Biochemist: Which surface of our target, a copper-binding protein from Pseudomonadota, does this nanobody cover?

The target is: MRIALTVAIFALALPAYAAGHAVQIKGMKFNPAKLNVAAGDTITFTNGDSRRHTATALDGSFDTGRLASGKNATVRIVTAGRHDFKCMIHPSMKGTVTAK

The starting nanobody is: QVQLVESGGALVQPGGSLRLSCAASGFTFSSYNDRWYRQAPGKEREWVAGILRRYGYKKYEDSVKGRFTISRDDARNTVYLQMNSLKPEDTAVYYCAKIFFDGGSNVGDYWGQGTQVTVSS

Computed backbone of the complex, before any changes:
Amino acid sequence: MRIALTVAIFALALPAYAAGHAVQIKGMKFNPAKLNVAAGDTITFTNGDSRRHTATALDGSFDTGRLASGKNATVRIVTAGRHDFKCMIHPSMKGTVTAK
Amino acid sequence: QVQLVESGGALVQPGGSLRLSCAASGFTFSSYNDRWYRQAPGKEREWVAGILRRYGYKKYEDSVKGRFTISRDDARNTVYLQMNSLKPEDTAVYYCAKIFFDGGSNVGDYWGQGTQVTVSS
Repeated sequence: MRIALTVAIFALALPAYAAGHAVQIKGMKFNPAKLNVAAGDTITFTNGDSRRHTATALDGSFDTGRLASGKNATVRIVTAGRHDFKCMIHPSMKGTVTAK
Repeated sequence: QVQLVESGGALVQPGGSLRLSCAASGFTFSSYNDRWYRQAPGKEREWVAGILRRYGYKKYEDSVKGRFTISRDDARNTVYLQMNSLKPEDTAVYYCAKIFFDGGSNVGDYWGQGTQVTVSS
């Protein structure tokens, strides 16, 4: 008799909703420059300047690449922790994403 | 299938040097960044160094600046971590990692199995 009564109670965890965040690039600045997000959230960077910009995490965890005027890109924040980022074309443009 | 293999971990005395290697194979993506992490006993894994491949930009965690140098050999598909002036606090398992991108988003993190570095008198 091969009765192995394994009753695994699966708590079906509903998928946590990933939030979408927005950052406007205008006036050679990220607006907002500081964000608090959850791991798994997305950020959409929109370039409102006439110049090209990037939003590039210095730890390598995200990079919009070069955004021409009016273009946007969405990045997903996978790793928890502090992610300092900047424009790689204009190094004075800085920001921080903190993911928990 | 992406494979990362670290080597070069050893037991060394304080003040000594080691060079870690991370040989990579099995990927067709051209958009990725290289990273080194370490994990000391009883601590969470921490980022140590990275290369932003698109820009050739290297960044280091503050406690290793001036002592550690990250580099890569594209022909051998290998990333290195040169560690000089080693301290007991550098004792950890060291992991290399690659983060792959599609359209600016991370689509996969790949990790090696780690190599042990022990700095002890």

Structural biologist: Mostly loops. Numbering is sequential, and residues are the nanobody's unless I say target. CDR1 hydrogen-bonds to the backbone of target D59 and G60, CDR2 covers target T56, L58, D63 and M88, and CDR3 reaches target G60 to F62 and V78. All structures and binding effects here are computed, not measured.

Biochemist: Call the best design so far the parent. Trial 1 makes L52Q, I99S and G104H. L52 rests on target L58 and M88, while the other two only graze the target.

Structural biologist: The variant is predicted to bind far worse, with no reliable pose. Polar glutamine may suit that hydrophobic patch poorly, but the three changes can't be separated.

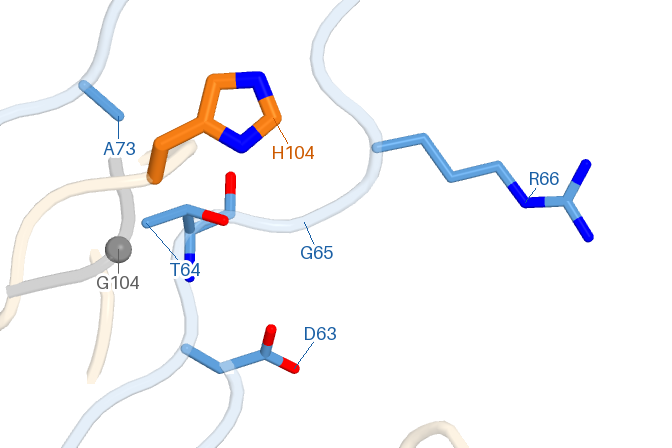
G104H near target D63, T64 and R66, with the old residue gray, the new one orange and the target's residues blue. Only one of the repeated predictions is pictured each time, with dashes for its possible hydrogen bonds; the text counts only contacts that most of the models share.

Biochemist: Trial 2 makes Y55F and Y57F. Y55 hydrogen-bonds to target T56 and D63, and Y57 lies against target L58 and M88.

Structural biologist: This scores far below the parent and can't be placed confidently. Both rings remain, so at least one hydroxyl seems important, probably the hydrogen-bonding one on Y55.

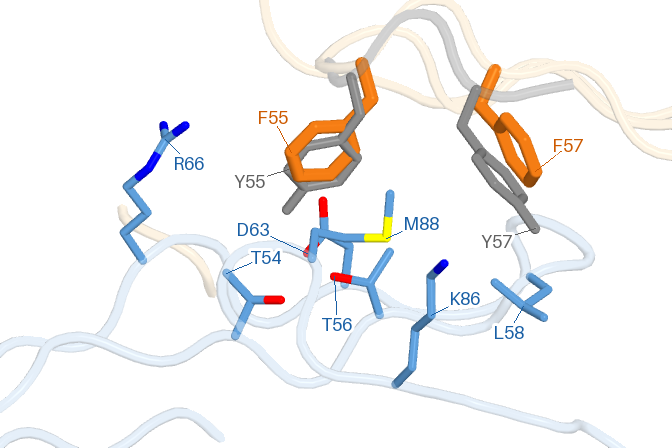
Y55F and Y57F beside target T56, L58, D63 and M88.

Biochemist: Trial 3 makes G103N, N106L and G108P. G103 brushes target T74, N106 contacts target V78, and G108 has no regular partner.

Structural biologist: It is predicted to bind far better and becomes the parent. The pose shifts: L106 settles against target D59, S61 and T79, G104's backbone hydrogen-bonds to target T79, and N103 grazes target V78. Some contacts go, including Y55's hydrogen bond to target T56. Leucine may pack better, and P108, though without steady contact, may stiffen the loop, but neither is isolated.

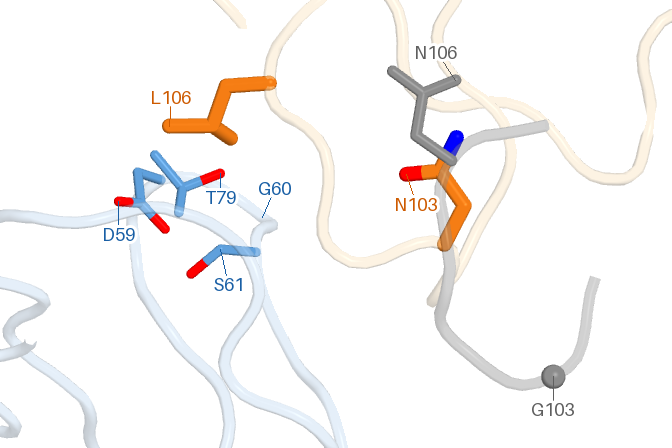
N106L and G103N near target D59, S61 and T79, with the old binder overlaid on the new pose.

Biochemist: Trial 4 makes R54Y and G104H. R54 forms a salt bridge with target D63, and G104 has that backbone bond to target T79.

Structural biologist: The pair is expected to reduce affinity sharply, and no dependable pose emerges. Tyrosine can't supply the positive charge, and histidine may crowd CDR3.

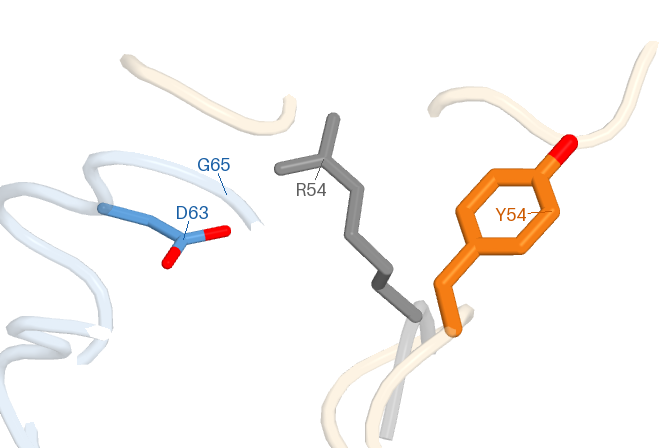
R54Y near target D63 and G65, overlaid on the parent's pose.

Biochemist: Trial 5 changes the same salt-bridging arginine with R54S and adds D102G, at a residue with no stable contact.

Structural biologist: It is predicted to bind worse. Neither new residue holds a contact, although F101 now meets target D63. Losing the charge pair is the likely cost.

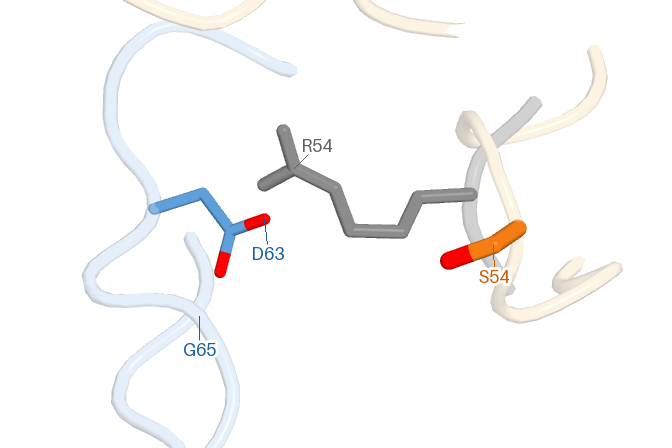
R54S near target D63 and G65.

Biochemist: Trial 6 makes R35N, Y55I and G104P. The old residues hydrogen-bond to target D59, D63 and T79, respectively.

Structural biologist: These changes are predicted to impair binding severely, leaving the pose uncertain. Asparagine is shorter than arginine, isoleucine has no hydroxyl and proline constrains the backbone, so each could break a bond.

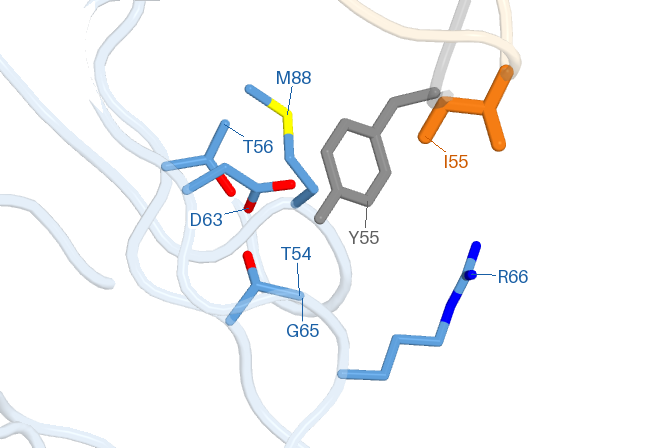
Y55I near target T56, D63 and M88, overlaid on the parent's pose.

Biochemist: Trial 7 makes L52N, D102M and G104H. L52 now only skims the patch around target L58, D102 lacks a steady partner, and G104 bonds to target T79.

Structural biologist: The design scores far below the parent, with no trustworthy pose. Histidine at 104 is again a suspect, as is a polar residue at 52.

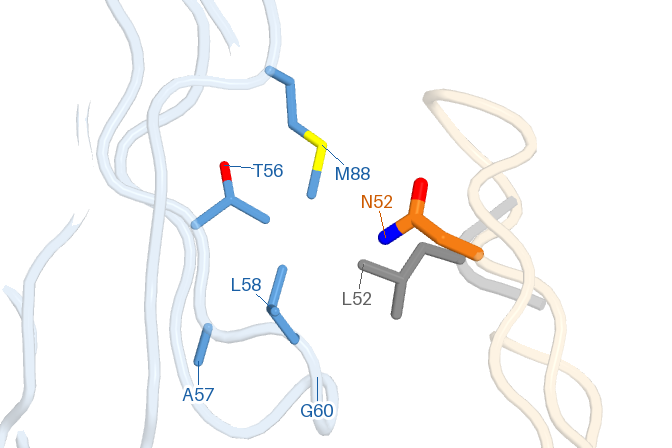
L52N near target T56, L58 and M88, overlaid on the parent's pose.

Biochemist: Trial 8 pairs G104H with L106I. Both old residues contact target T79, and L106 also meets target D59 and S61.

Structural biologist: It is predicted to bind far worse, and its placement is unresolved. The leucine swap is chemically mild, which casts suspicion on histidine, though isoleucine's branching near the backbone could also matter.

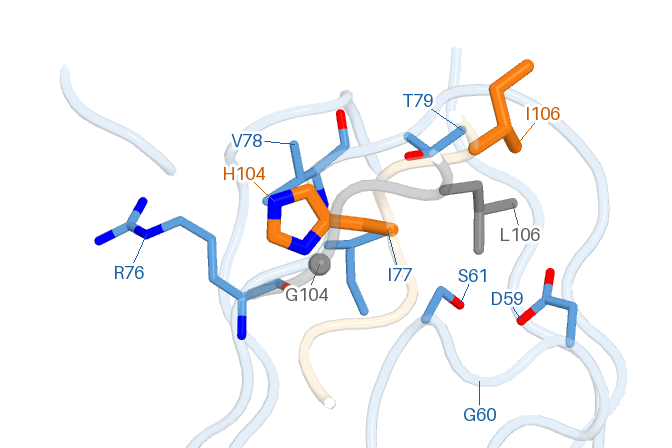
L106I and G104H near target D59, S61 and T79, overlaid on the parent's pose.

Biochemist: Trial 9 makes R54K, at the salt bridge to target D63, and D102G, where there is no steady contact.

Structural biologist: This is expected to enhance affinity and becomes the parent. K54 keeps the bridge, G102 makes a backbone-to-backbone hydrogen bond with target G60, and F101 gains packing against target T56, G60 and D63. Glycine may let the loop settle closer. Trial 5 differs only in having serine at 54, which suggests the charge matters.

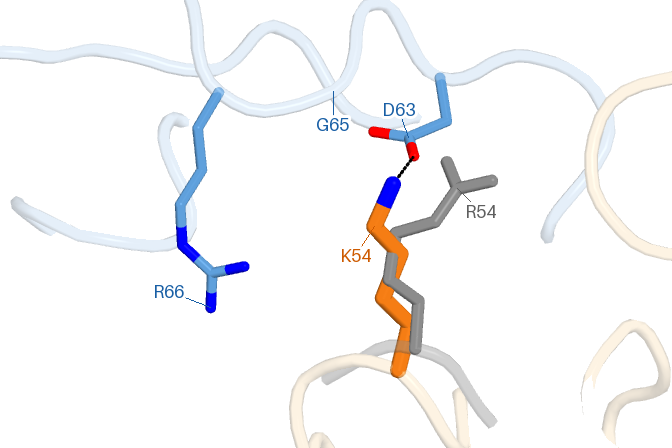
R54K near target D63, G65 and R66.

Biochemist: Trial 10 makes F101N, G104M and L106H. F101 has that packing, G104's backbone now bonds to target S61 and T79, and L106 lies on target D59, S61 and T79.

Structural biologist: It scores far below the parent. M104 keeps the bond to target T79 and adds packing, and H106 also reaches target H83, but N101 makes only glancing contact. The added contacts apparently can't make up for the lost ring and the lost bond to target S61.

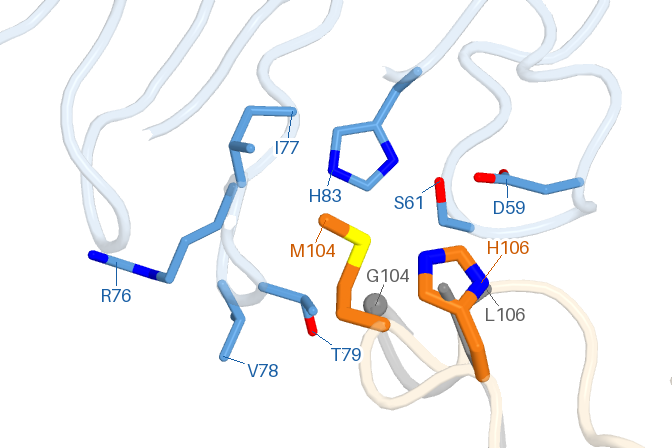
G104M and L106H near target S61, R76, T79 and H83.

Biochemist: Trial 11 makes N33S and L106Y. N33 by now just brushes target G60, while L106 sits against target D59, S61 and T79.

Structural biologist: Together they are expected to reduce affinity greatly. No pose is convincing, but tyrosine may be too bulky for leucine's place.

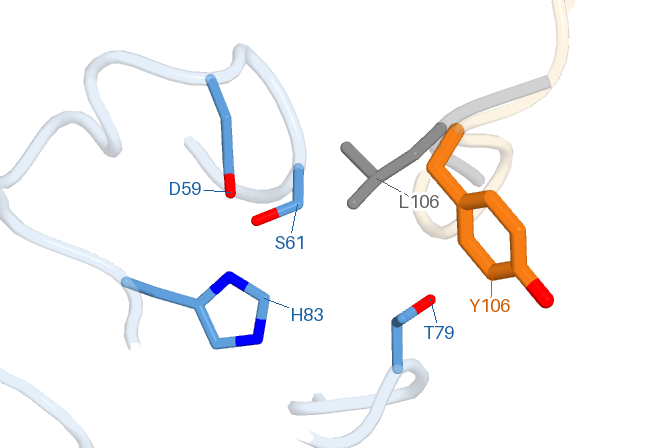
L106Y near target D59, S61 and T79, overlaid on the parent's pose.

Biochemist: Trial 12 makes Y57Q and F101T. Y57 covers target L58 and M88, and F101 covers target T56, G60 and D63.

Structural biologist: This variant is predicted to bind far worse. The pose shifts, Q57 finds no lasting partner, T101 only grazes target T64 and G65, and G102 loses its backbone bond. One or both rings probably help seat the nanobody.

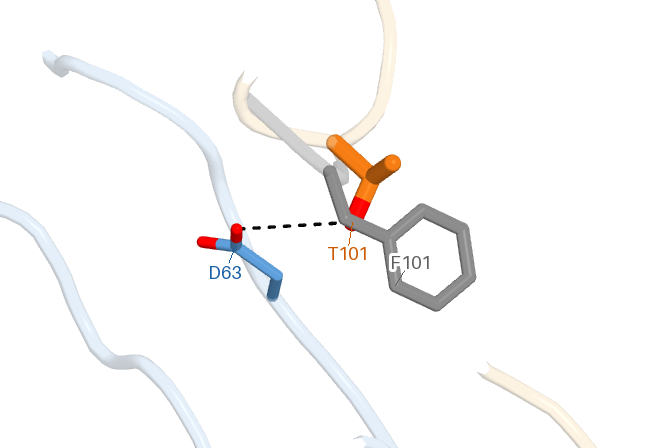
F101T near target D63, with the old binder overlaid on the new pose.

Biochemist: Trial 13 makes L52I, K54I and Y55Q. L52 lightly contacts target L58, K54 pairs with target D63, and Y55 hydrogen-bonds to that same aspartate.

Structural biologist: The combination is predicted to impair binding heavily and gives no reliable pose. It removes both the charge and the ring beside target D63, plausibly undoing CDR2's anchor.

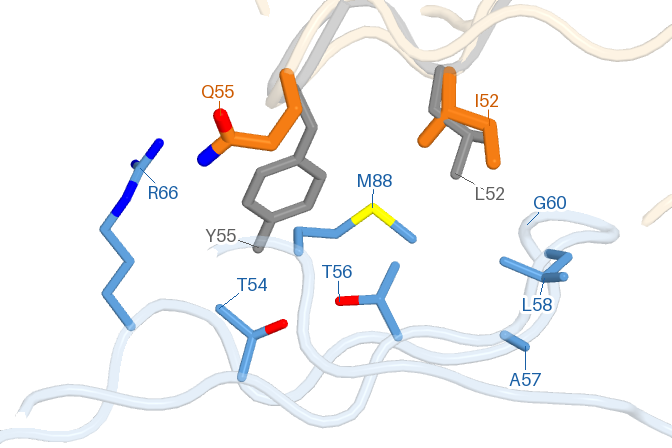
Y55Q and L52I near target T56, L58 and M88, overlaid on the parent's pose.

Biochemist: Trial 14 makes K54N, G102S and N103G. K54 bridges to target D63, G102 bonds to target G60, and N103 skims target S61 and V78.

Structural biologist: The result scores far below the parent. N54 merely brushes target D63, S102 holds no contact, and Y55 and F101 lose some packing. The missing salt bridge and backbone bond are the likely causes.

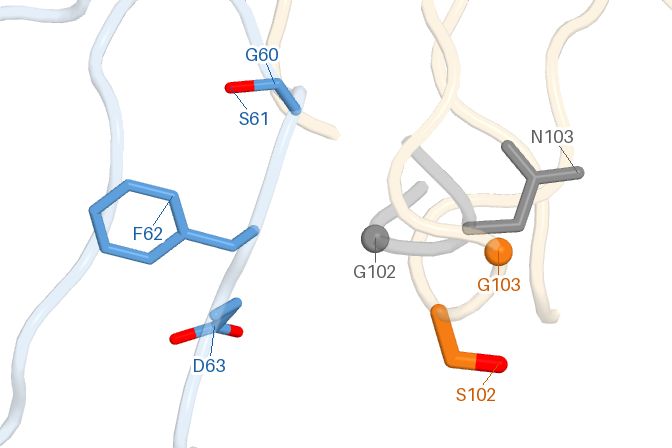
G102S and N103G near target G60, S61 and D63.

Biochemist: Trial 15 makes L52Q, F100G and L106K. L52 grazes target L58 and M88, F100 has no consistent contact, and L106 rests on target D59, S61 and T79.

Structural biologist: These are expected to reduce affinity steeply, with the pose left uncertain. Lysine may pack less well than leucine despite the nearby aspartate, and losing F100 could loosen CDR3 from within.

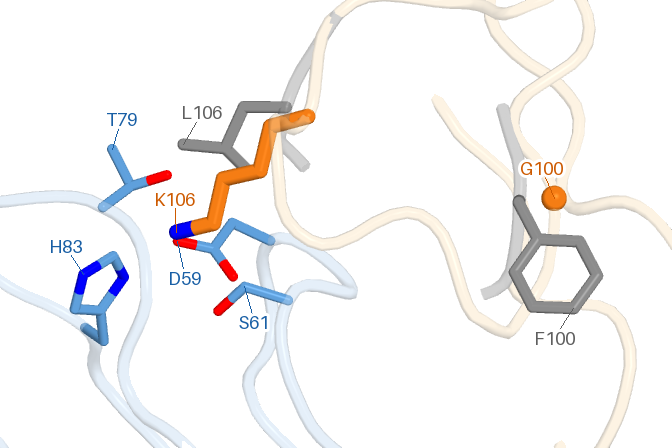
L106K and F100G with target D59, S61 and T79, overlaid on the parent's pose.

Biochemist: Trial 16 makes K54R, at the bridge to target D63, and N103G, at the light contact with target S61 and V78.

Structural biologist: It is predicted to bind worse. R54 keeps the bridge and Y55 regains its bond to target T56, but Y55 loses packing on target R66, and F101 on target T56 and G60. Lysine may fit better, or N103 may steady the loop; the contacts don't settle which.

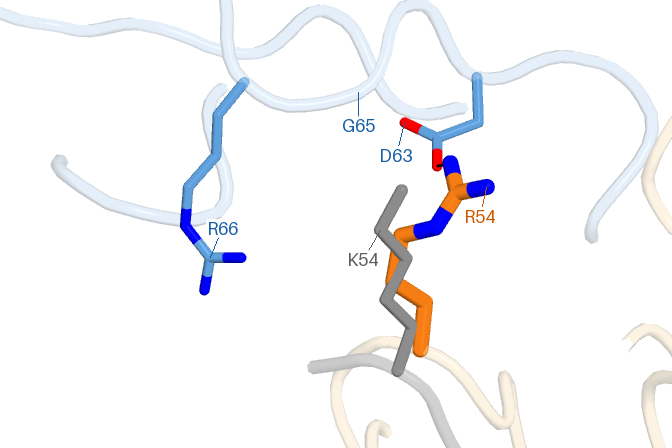
K54R near target D63, G65 and R66.

Biochemist: Trial 17 makes Y55F, G104N and L106Y. Y55 hydrogen-bonds to target D63, while G104 and L106 both engage target S61 and T79.

Structural biologist: This scores far below the parent and can't be positioned reliably. The lost hydroxyl, the added bulk in CDR3, or both could be responsible.

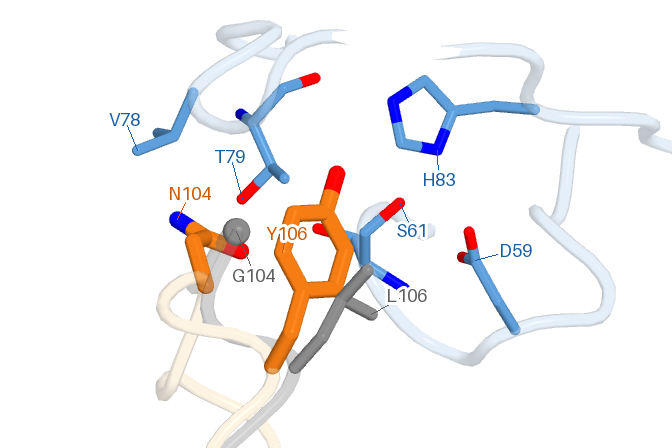
L106Y and G104N near target S61, V78 and T79, overlaid on the parent's pose.

Biochemist: Trial 18 makes Y55F and Y57L. Both tyrosines touch target M88, with Y55 also bonding to target D63 and Y57 covering target L58.

Structural biologist: The pair is predicted to impair binding greatly, again without a dependable pose. Hydrophobic character alone seems insufficient here, although Y55F is not isolated.

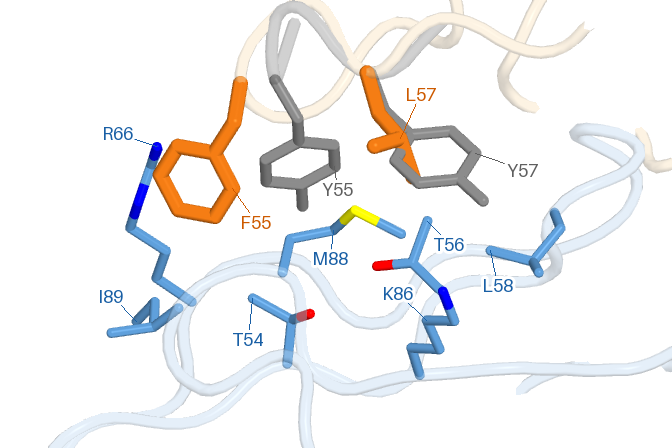
Y55F and Y57L near target T56, L58 and M88, overlaid on the parent's pose.

Biochemist: Trial 19 makes L52A, N103K and G104W. L52 and N103 touch the target only lightly, and G104's backbone bonds to target S61 and T79.

Structural biologist: It is predicted to bind far worse, and no clear pose emerges. Tryptophan may block the close approach that glycine allows, though the other changes could contribute.

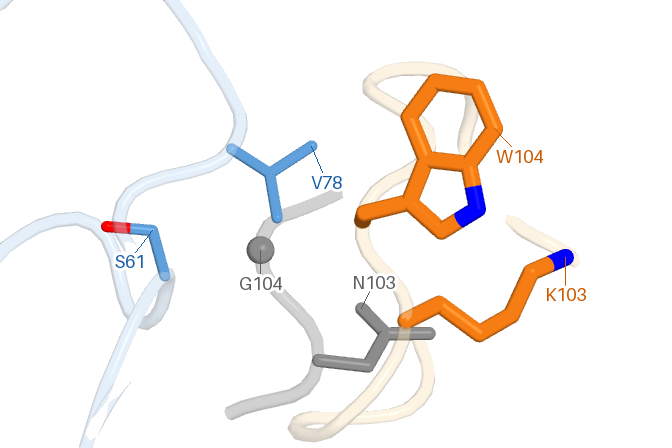
G104W and N103K near target S61 and V78, overlaid on the parent's pose.

Biochemist: Which design is best overall?

Structural biologist: The one from trial 9, carrying R54K, D102G, G103N, N106L and G108P. It is predicted to bind far better than the start, with a confidently modelled interface.

Its sequence is: QVQLVESGGALVQPGGSLRLSCAASGFTFSSYNDRWYRQAPGKEREWVAGILRKYGYKKYEDSVKGRFTISRDDARNTVYLQMNSLKPEDTAVYYCAKIFFGNGSLVPDYWGQGTQVTVSS

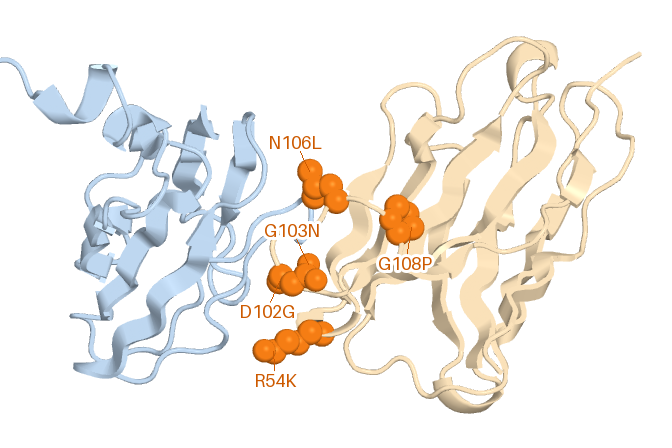
The whole final complex, with the target pale blue, the binder pale orange and the side chains that differ from the start as orange spheres.

Biochemist: So what does this target want from a binder?

Structural biologist: The predictions favor two partners for target D63: a positive side chain at 54, lysine in the best design, and a tyrosine at 55 offering both ring and hydroxyl. They favor aromatic packing from Y57 on target L58 and M88, and from F101 on target T56, G60 and D63, with R35 hydrogen-bonding to the backbone of target D59. In CDR3, they favor glycines at 102 and 104, whose backbones bond to target G60, S61 and T79, and leucine at 106 against target D59, S61 and T79.

They argue against a neutral residue at 54, removing those rings or Y55's hydroxyl, adding a side chain at 104, and bulky or charged replacements at 106. Every trial combines changes, so most of these preferences are inferred from patterns across variants.